Client: The site is an awkward one. Oily side chains sit right beside a cluster of glutamates, with stretches of exposed backbone close by, so a binder has to bury grease and satisfy charge and polarity in the same small area. The target is NuoE, a subunit of the bacterial NADH-quinone oxidoreductase, the respiratory enzyme that passes electrons from NADH to quinone. The binder is a 64-residue minibinder. These are the two sequences.
Target: MLPEQIRAELEIRIAEADHPQELAVDVMLAFQEAAGYLSERALETAAAMLKMHSLEIEEIATFYTFIYREPVGRNVIHVCDSVICWLDGSESLMDYICRKLGIAPGQTTADGKFTLLPACCLGYCDRSPAMMINRKVYGHLSRDRIDDILARFEREEPA
Starting binder: LSREVRYYYRRLARIMRYFRRRFPGRFSRRYALRRLKRYERLMRLEGLSPRAAREVVRYVRRVV

This is the structural model for those sequences.
Amino acid sequence: MLPEQIRAELEIRIAEADHPQELAVDVMLAFQEAAGYLSERALETAAAMLKMHSLEIEEIATFYTFIYREPVGRNVIHVCDSVICWLDGSESLMDYICRKLGIAPGQTTADGKFTLLPACCLGYCDRSPAMMINRKVYGHLSRDRIDDILARFEREEPA
Amino acid sequence: LSREVRYYYRRLARIMRYFRRRFPGRFSRRYALRRLKRYERLMRLEGLSPRAAREVVRYVRRVV
Repeated sequence: MLPEQIRAELEIRIAEADHPQELAVDVMLAFQEAAGYLSERALETAAAMLKMHSLEIEEIATFYTFIYREPVGRNVIHVCDSVICWLDGSESLMDYICRKLGIAPGQTTADGKFTLLPACCLGYCDRSPAMMINRKVYGHLSRDRIDDILARFEREEPA
Repeated sequence: LSREVRYYYRRLARIMRYFRRRFPGRFSRRYALRRLKRYERLMRLEGLSPRAAREVVRYVRRVV
């Protein structure tokens, strides 16, 4: 559910837009910011606000990397699953992080601190191996750097 | 074919197969073709260059 002020602001933007349905990601991300993920009810409300059929908005929500349709952990890690994101000749970045966190891709750690999602290296290929935590990029990764980065997030309490 | 183009091509093809199976009358080939500009825009919103996004759409058009 959206805070009333945020909803009112979005409805003004929708009313003034030349192509209101282009705001679909913005509207869905606002619901996600409020609730931590995009629930089915929030998706339906966003569709109604934008005058979109449920199929149309569902395909966008399914496609967009930063829309989460199920609850996620406090920190979302996006890991490049391409072949050039290898730590060395024996282990991929994805494999190492899965081992380190004790989860498979798409899962959340038991303590709720991390969710691990595969992603394309969105413009980070020159900093490979790279990952994104909460949309901040960490590049030129080694096992030691990954451990240090993850340890920092493990010590931090939820904001 | 760049890594980004190959990644998005596979991703979008999977999504279209999923929706075609789930909504067989609604998610037709004609519908999918009309949505390609939307997906191009979404890829750019995720940071893909305009050229690369157009390439993905070009390849996906062959399989819709």

Consultant: Everything discussed here, structures and outcomes alike, is computed by a structure prediction model rather than measured, and real binding may differ. In the starting model, two binder helices and the loop between them cover the site. Helix 1 lays Tyr7, Tyr8, Leu12, Ile15 and Phe19 along the target's Cys120, Phe63, Thr62 and Leu55. The loop adds Phe23, Arg26 and Phe27 over the target's Leu55. Helix 2 brings Tyr31, Arg35 and Tyr39 to the target's Glu59, and Glu46 to its Thr65. That design is the first reference.

Client: The first candidate is S28T, in the loop just before helix 2. What does it do?

Consultant: It ranks higher than the reference and replaces it. The contacts don't explain why: neither Ser28 nor Thr28 has a steady contact with the target. The swap adds one methyl group and keeps the hydroxyl, so any benefit probably arises within the binder itself.

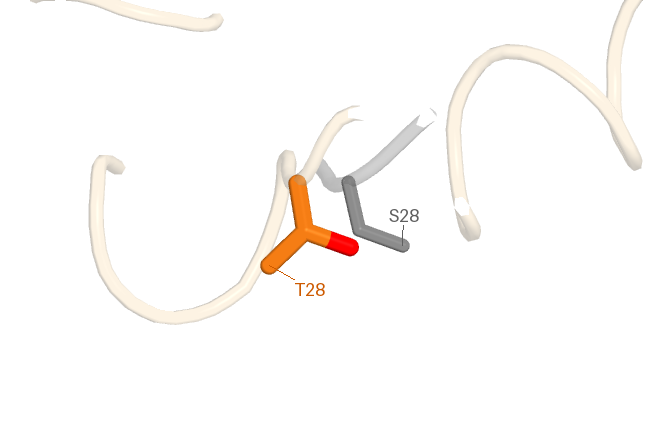
Close-up of S28T, old side chain in gray and new one in orange, with no target residue (blue) close enough to be drawn. Each close-up shows one of several predicted models, with close polar atoms joined by dashes; the description keeps to bonds found in a majority of the models.

Client: Next, two swaps in helix 1 together: E4R and L12V.

Consultant: This pair ranks lower, so the reference stays. Glu4 rests on the target's Leu122, while Arg4 reaches Gly123 and Tyr124 instead and hydrogen-bonds to Tyr124. Val12 still covers the target's Phe63, as Leu12 does. Nearby, the binder's Tyr7 trades Ala119 for Cys121, Tyr8 lets go of Leu122, and Tyr39 no longer lies against Glu59. The new hydrogen bond perhaps doesn't repay those losses, but the two swaps can't be judged separately.

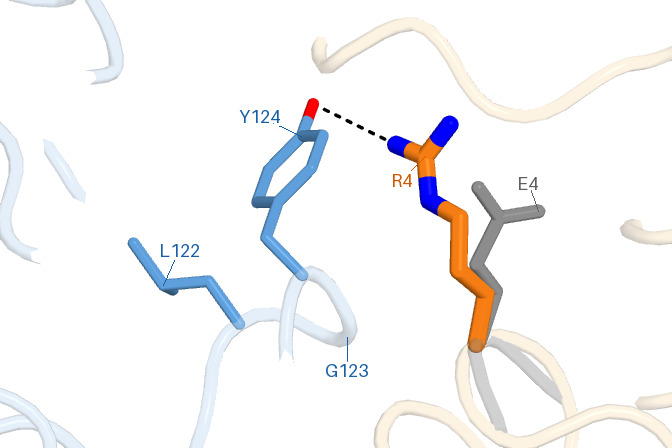
Close-up of E4R, with the target's Leu122, Gly123 and Tyr124.

Client: What about L12N in helix 1 with R26H in the loop?

Consultant: It is expected to be a far weaker binder, and the reference is unchanged. Leu12 covers the target's Phe63, and Arg26 only grazes Leu55. With both replaced, the model can't place the binder reliably, so there are no new contacts to read. A polar asparagine is a poor partner for a phenylalanine, which may be part of the trouble, though the histidine could contribute too.

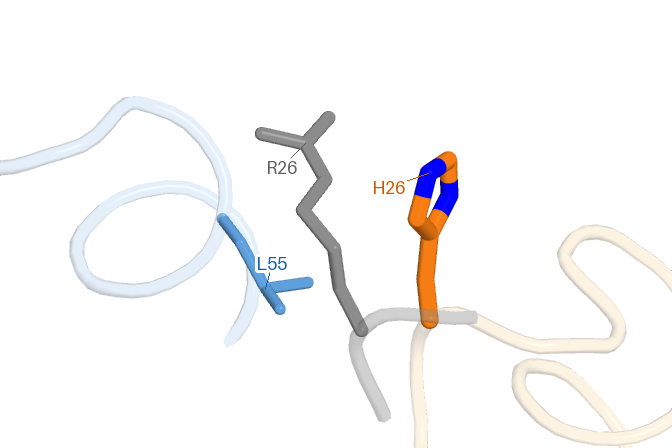
Close-up of R26H, with the target's Leu55.

Client: Then R3L, near the start of helix 1, combined with L48Y in the loop after helix 2.

Consultant: The reference holds, because this candidate ranks far lower. Both new side chains do find the target: Leu3 sits on Val83 and Tyr48 on Cys120, where Arg3 had no steady contact and Leu48 only a faint one with Leu122. But the whole binder shifts. Tyr7 loses Ala119 and Cys120, and Tyr8 loses Phe63, while Arg22 gains salt bridges with the target's Glu40 and Glu44. One reading is that new greasy contacts at the edge come at the expense of the aromatic ones in helix 1. Which swap is responsible remains open.

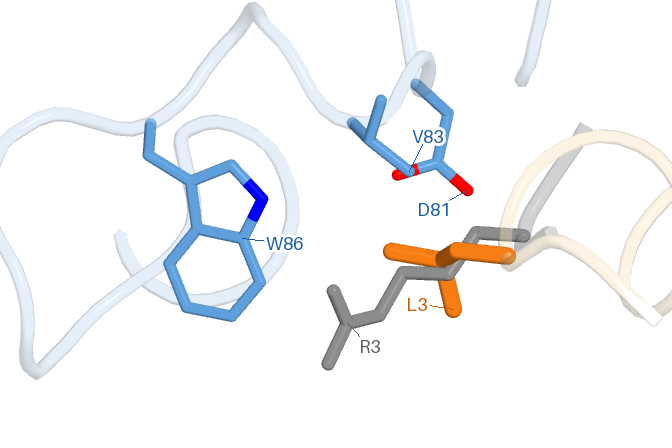
Close-up of R3L, with the target's Asp81, Val83 and Trp86.

Client: E46R reverses a charge at the end of helix 2. How does it fare?

Consultant: Far lower in the ranking, so it isn't carried forward. In the reference, Glu46 lies against the target's Tyr64 and Thr65 and hydrogen-bonds to Thr65, both to its side chain and to its backbone. With Arg46 the model has no trustworthy placement for the binder. The likely reason is that a longer, positively charged side chain can't stand in for the carboxylate in those hydrogen bonds.

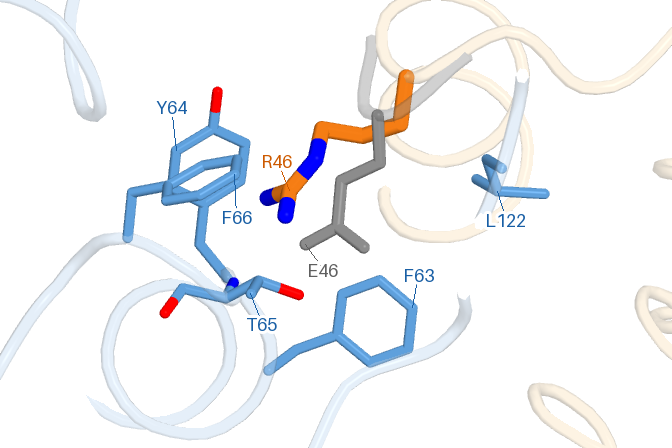
Close-up of E46R, with the target's Phe63, Tyr64, Thr65, Phe66 and Leu122.

Client: Y39F, in the middle of helix 2, removes just a hydroxyl. Does that matter?

Consultant: A great deal, by this prediction: the candidate is expected to bind far more weakly, and the reference stays. Tyr39 rests on the target's Phe63 and Glu59 and also hydrogen-bonds to Glu59. Phenylalanine keeps the ring but can't make that hydrogen bond, and the predicted placement is no longer dependable. Leaving the glutamate without its polar partner is the probable cost.

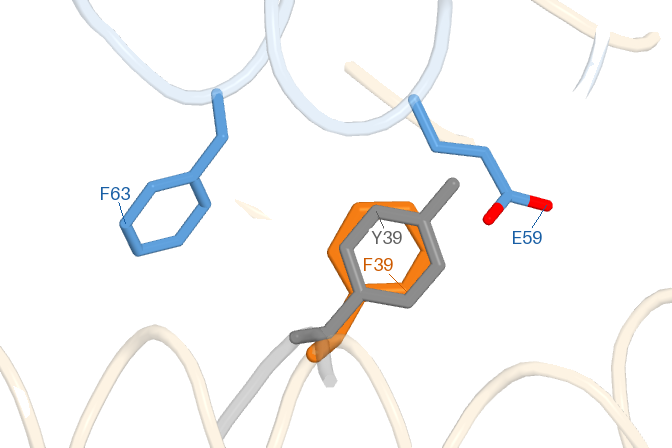
Close-up of Y39F, with the target's Glu59 and Phe63.

Client: The opposite change, F23Y, adds a hydroxyl in the loop after helix 1.

Consultant: It ranks level with the reference, which is therefore kept. Tyr23 still covers the target's Leu55, as Phe23 does, and gains a hydrogen bond to Glu58. Meanwhile the binder's Arg35 loses its hydrogen bond to the backbone of Glu56 and its packing there. The gain and the loss may roughly cancel.

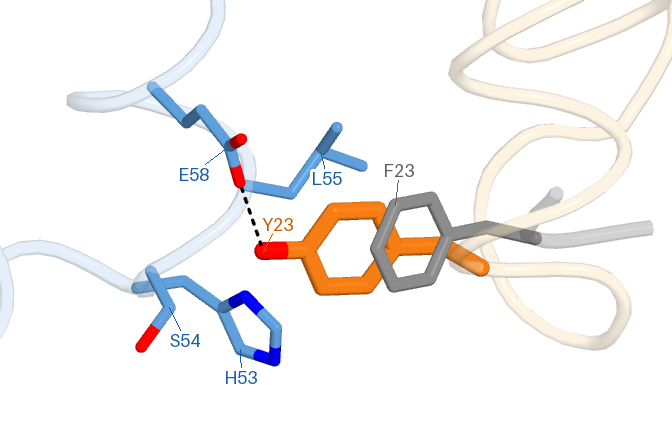
Close-up of F23Y, with the target's His53, Ser54, Leu55 and Glu58.

Client: A32K, early in helix 2, puts a long charged side chain where there was a methyl group.

Consultant: This one is predicted to be a much weaker binder, and the reference stands. Ala32 has no steady contact with the target, so no lost contact at that position accounts for the result. With Lys32 the model simply stops giving a reliable placement. The bulk or charge may disturb the binder's own packing, but the contacts can't confirm that.

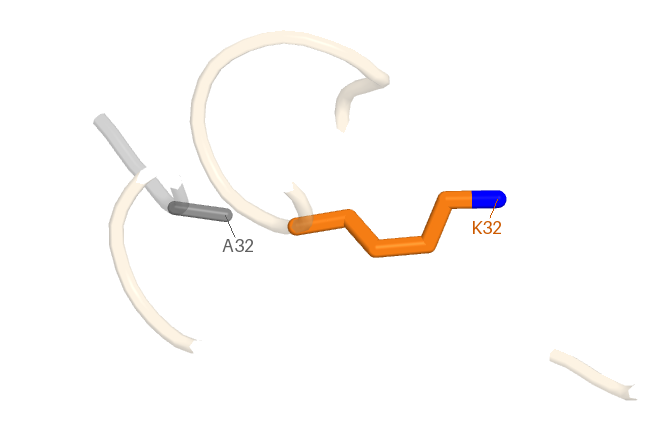
Close-up of A32K, with no target residue close enough to be drawn.

Client: Y59R is in helix 3, away from the site. Any effect?

Consultant: It ranks higher and becomes the new reference, on top of S28T. Neither Tyr59 nor Arg59 has a steady contact with the target, so the interface offers no explanation. Exchanging an aromatic ring for a charged side chain might suit a surface facing water, but that is a guess.

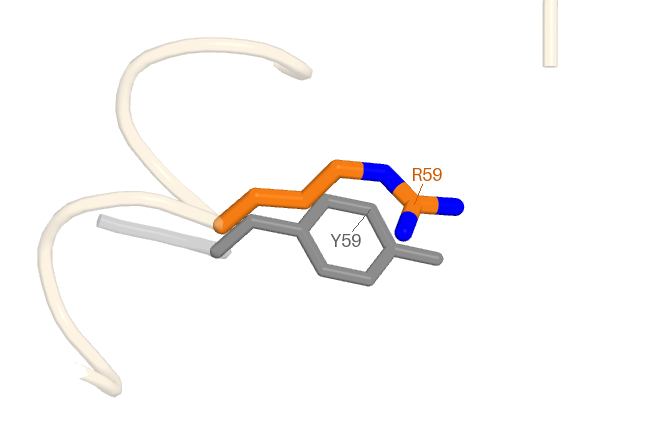
Close-up of Y59R, with no target residue close enough to be drawn.

Client: Now Y8F in helix 1 with L45I near the end of helix 2.

Consultant: Together they rank far lower, and the reference is kept. Phe8 stays on the target's Cys120 and Leu122 but loses Phe63. Ile45 has no steady contact, where Leu45 sits against Val25 and Tyr64. Elsewhere, Glu4 loses Cys120, Arg11 comes away from Phe63, and Phe27 from Glu59. Tyr18 does gain a contact and a hydrogen bond with Glu58, and Arg22 a salt bridge with the target's Glu40. The branched isoleucine may fill the space near Val25 less well than leucine, but the pair leaves each swap's share unknown.

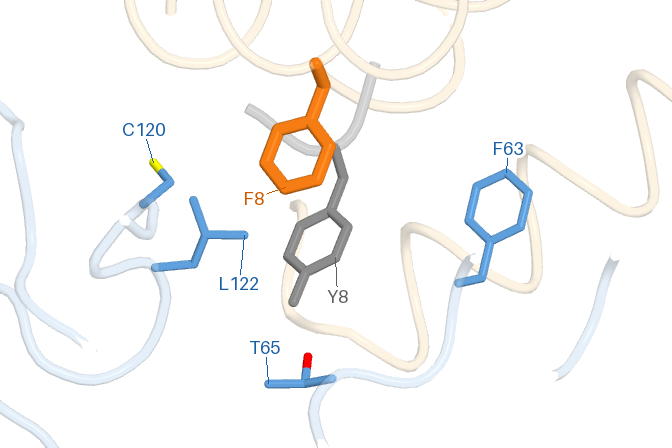
Close-up of Y8F, with the target's Phe63, Thr65, Cys120 and Leu122.

Client: Back to position 46, this time with lysine: E46K.

Consultant: It is expected to be a far weaker binder, so Glu46 remains in the reference. The binder settles in a different pose, in which Lys46 makes only fleeting contact with the target from Thr62 to Thr65 and with Pro118. Glu46's hydrogen bonds to Thr65 are gone. As with arginine, a positive charge seems unable to do the carboxylate's job.

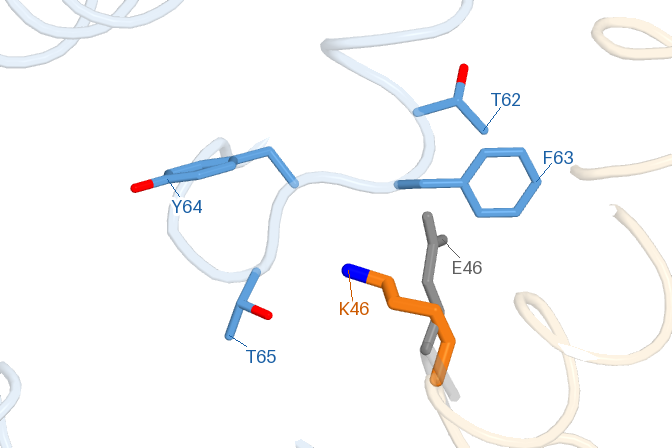
Close-up of E46K, with the target's Thr62, Phe63, Tyr64 and Thr65.

Client: What happens with F19A, late in helix 1, together with Y31F at the start of helix 2?

Consultant: The candidate ranks far below the reference, which doesn't change. Phe19 covers a broad stretch of the target: Leu55, Glu58, Glu59 and Thr62. Tyr31 lies on Leu55 and Glu59 and hydrogen-bonds to Glu59. With both altered, the model has no firm placement. Alanine is too small to cover what Phe19 covers, and phenylalanine can't keep the hydrogen bond. Either loss could hurt, and this candidate can't divide the blame.

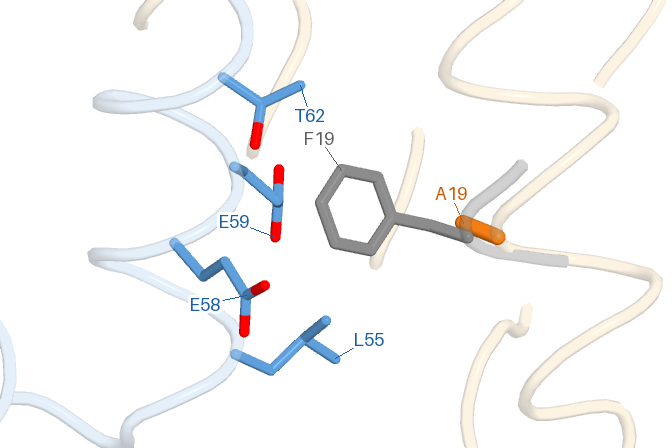
Close-up of F19A, with the target's Leu55, Glu58, Glu59 and Thr62.

Client: F23Y returns, now paired with I15V in helix 1.

Consultant: This pair ranks higher, and both swaps enter the reference. Val15 still touches the target's Phe63 but gives up Thr62, a small trim in size. Tyr23 keeps Leu55 and hydrogen-bonds to Glu58, and this time Arg35 keeps its contacts with Glu56. F23Y alone was level with an earlier reference, so the gain may come from I15V or from the combination. I15V hasn't been tried by itself, so that stays unsettled.

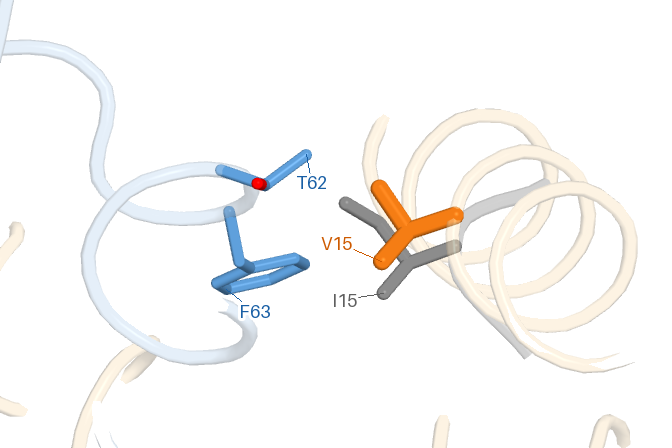
Close-up of I15V, with the target's Thr62 and Phe63.

Client: With glutamates so close, how does F27R do in the loop?

Consultant: Much worse: it is expected to bind far more weakly, and Phe27 stays. Phe27 sits against the target's Leu55 and Glu59. Arg27 might look suited to the glutamate, yet the model can't place the binder with confidence. The probable cost is the aromatic cover over Leu55, which a charged side chain replaces poorly.

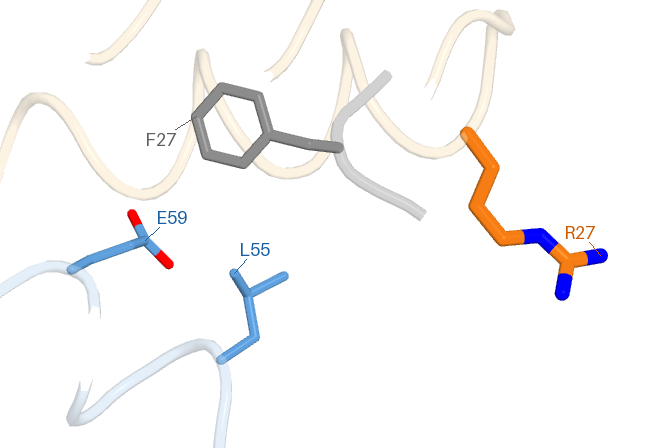
Close-up of F27R, with the target's Leu55 and Glu59.

Client: And Y31E, at the start of helix 2?

Consultant: The prediction puts it far below the reference, which is retained. Tyr31's packing on Leu55 and Glu59 and its hydrogen bond to Glu59 give way to a glutamate lying close to the target's Glu56. Phe27 loses Leu55, Glu4 loses Leu122, and Arg35 loses its hydrogen bond to the backbone of Glu56. Arg34 gains a salt bridge with Glu56, and Arg11 gains contacts with Thr65, without rescuing the design. Like charges repel, which is a plausible reason for the drop.

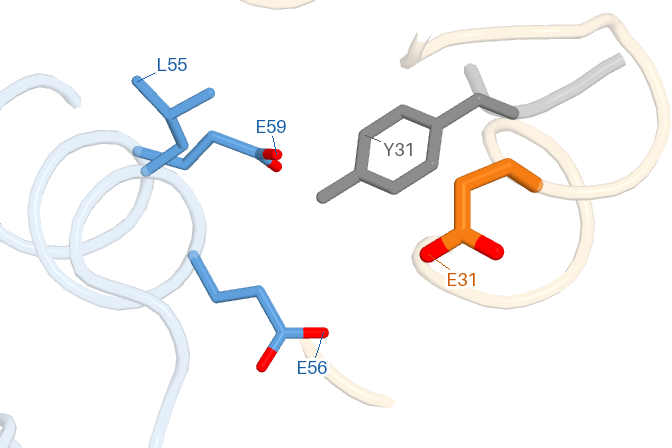
Close-up of Y31E, with the target's Leu55, Glu56 and Glu59.

Client: Next, R26M in the loop and E46D at the end of helix 2. Aspartate at least keeps the charge.

Consultant: Even so, the pair ranks far lower, and the reference stays. The pose is a different one. Met26 moves from Leu55 to the target's Glu70. Asp46 lies on His53 and Ser54 and hydrogen-bonds to the backbone of Ser54 and Leu55, rather than to Thr65. The shorter acid may not reach Thr65 as glutamate does, but R26M could equally be behind the change.

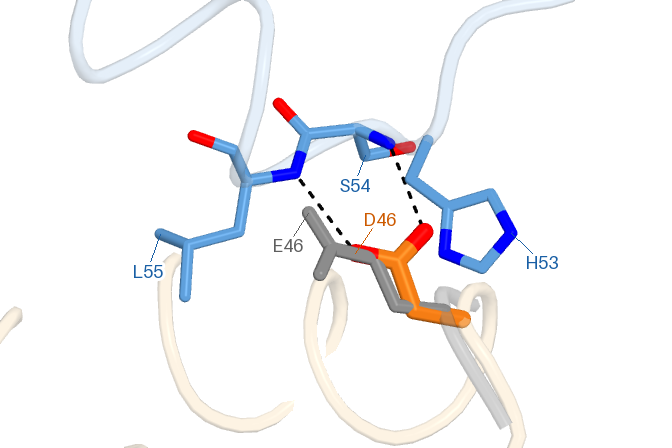
Close-up of E46D, with the target's His53, Ser54 and Leu55.

Client: Arg26 again, with R26Q, plus G47E just after helix 2.

Consultant: Lower than the reference, though not by as wide a margin, so neither swap is kept. Gln26 loses Arg26's contact with Leu55, and Glu47 has no steady contact where Gly47 only brushed Leu122. The binder also shifts, and Glu4 loses Leu122 while Tyr7 loses Ala119. The shorter, uncharged glutamine may cover Leu55 less well, but G47E may matter just as much.

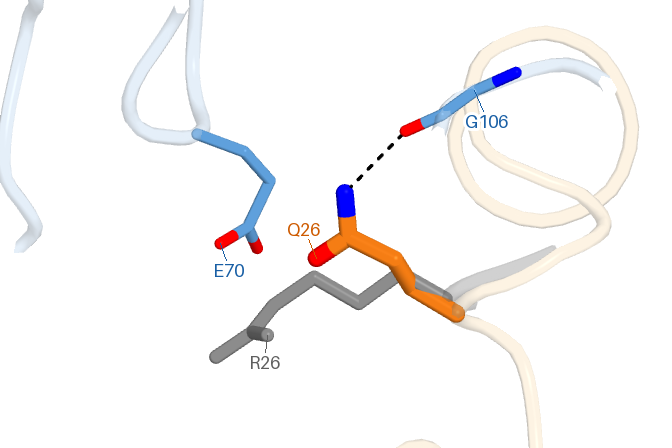
Close-up of R26Q, with the target's Glu70 and Gly106.

Client: R22K, at the end of helix 1, keeps the charge and changes its shape.

Consultant: No real difference: it ranks about equal, and the reference keeps Arg22. Lys22 forms a salt bridge with the target's Glu58, where Arg22 has no steady contact. An exposed salt bridge often adds little, since both charges must give up water to form it, and that may be the case here.

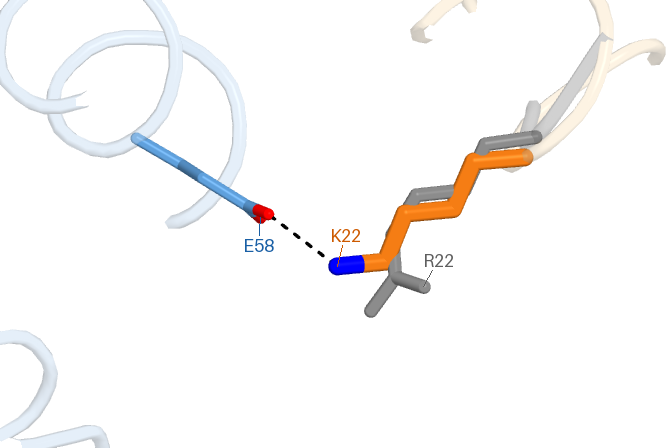
Close-up of R22K, with the target's Glu58.

Client: And R3T, near the start of helix 1?

Consultant: It comes out on a par with the reference, so Arg3 is retained. Arg3 has only light contact with the target's Ser82 and Val83, and Thr3 has only light contact with Ser82. With so little at stake on either side, a level result is unsurprising.

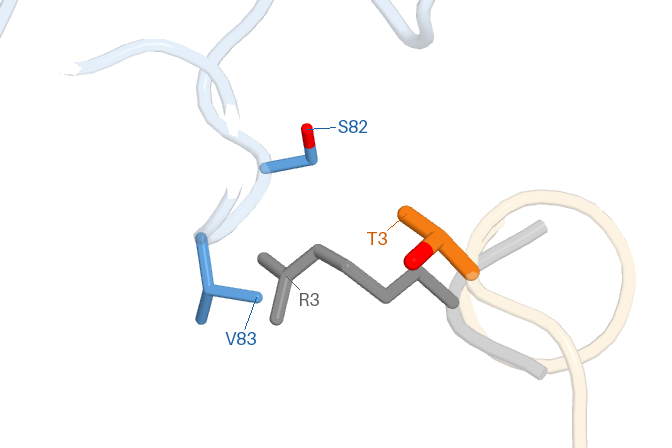
Close-up of R3T, with the target's Ser82 and Val83.

Client: Which design stands as the best overall?

Consultant: The one carrying S28T, Y59R, I15V and F23Y. It ranks far higher than the starting design, and its predicted interface is a confident one.
Best design: LSREVRYYYRRLARVMRYFRRRYPGRFTRRYALRRLKRYERLMRLEGLSPRAAREVVRRVRRVV

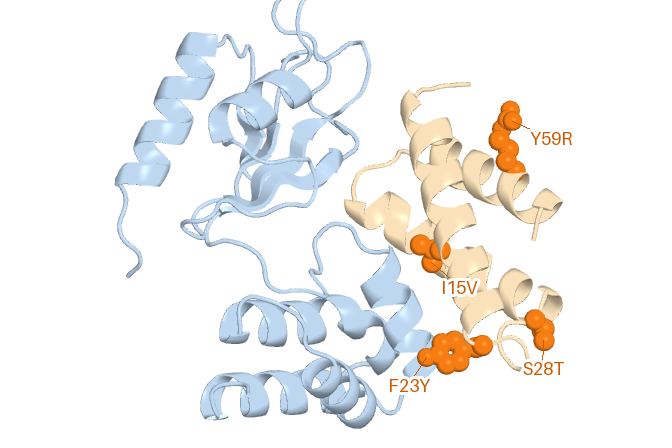
The whole final complex, target in pale blue and binder in pale orange, with the side chains that differ from the start as orange spheres.

Client: What, then, does this target want from a binder?

Consultant: The predictions favor aromatic side chains that can also hydrogen-bond beside the glutamates. Tyr39 is the clearest case, since losing its hydroxyl alone is costly. Tyr31 looks similar: glutamate fails there, and phenylalanine fails in company with F19A. At position 23, tyrosine is at least as good as phenylalanine.

Over the target's Leu55 and Phe63, they favor greasy cover. Phe27 should stay aromatic rather than become arginine. Phe19, Leu12, Tyr8 and Leu45 make similar contacts, but their swaps were tested only in pairs, so their individual weight is less certain. Position 15 tolerates valine, at least alongside Tyr23.

At position 46, keep glutamate for Thr65. Arginine and lysine both fail there, and aspartate fails when paired with R26M. Arg35 meets Glu56 and Glu59 with a salt bridge and hydrogen bonds, and it makes sense to preserve it, though no swap tests it directly. Arg26 also looks worth keeping, with the same doubt that every swap there came with another.

What to avoid is negative charge facing the glutamates, positive charge in place of Glu46 or Phe27, and lysine at position 32. Positions 3 and 22 are forgiving of R3T and R22K. Finally, a new contact is no guarantee of a better design: several candidates gain one and still rank lower, often while established contacts are lost. The gains from S28T and Y59R, both away from the interface, are a reminder that contacts alone don't tell the whole story.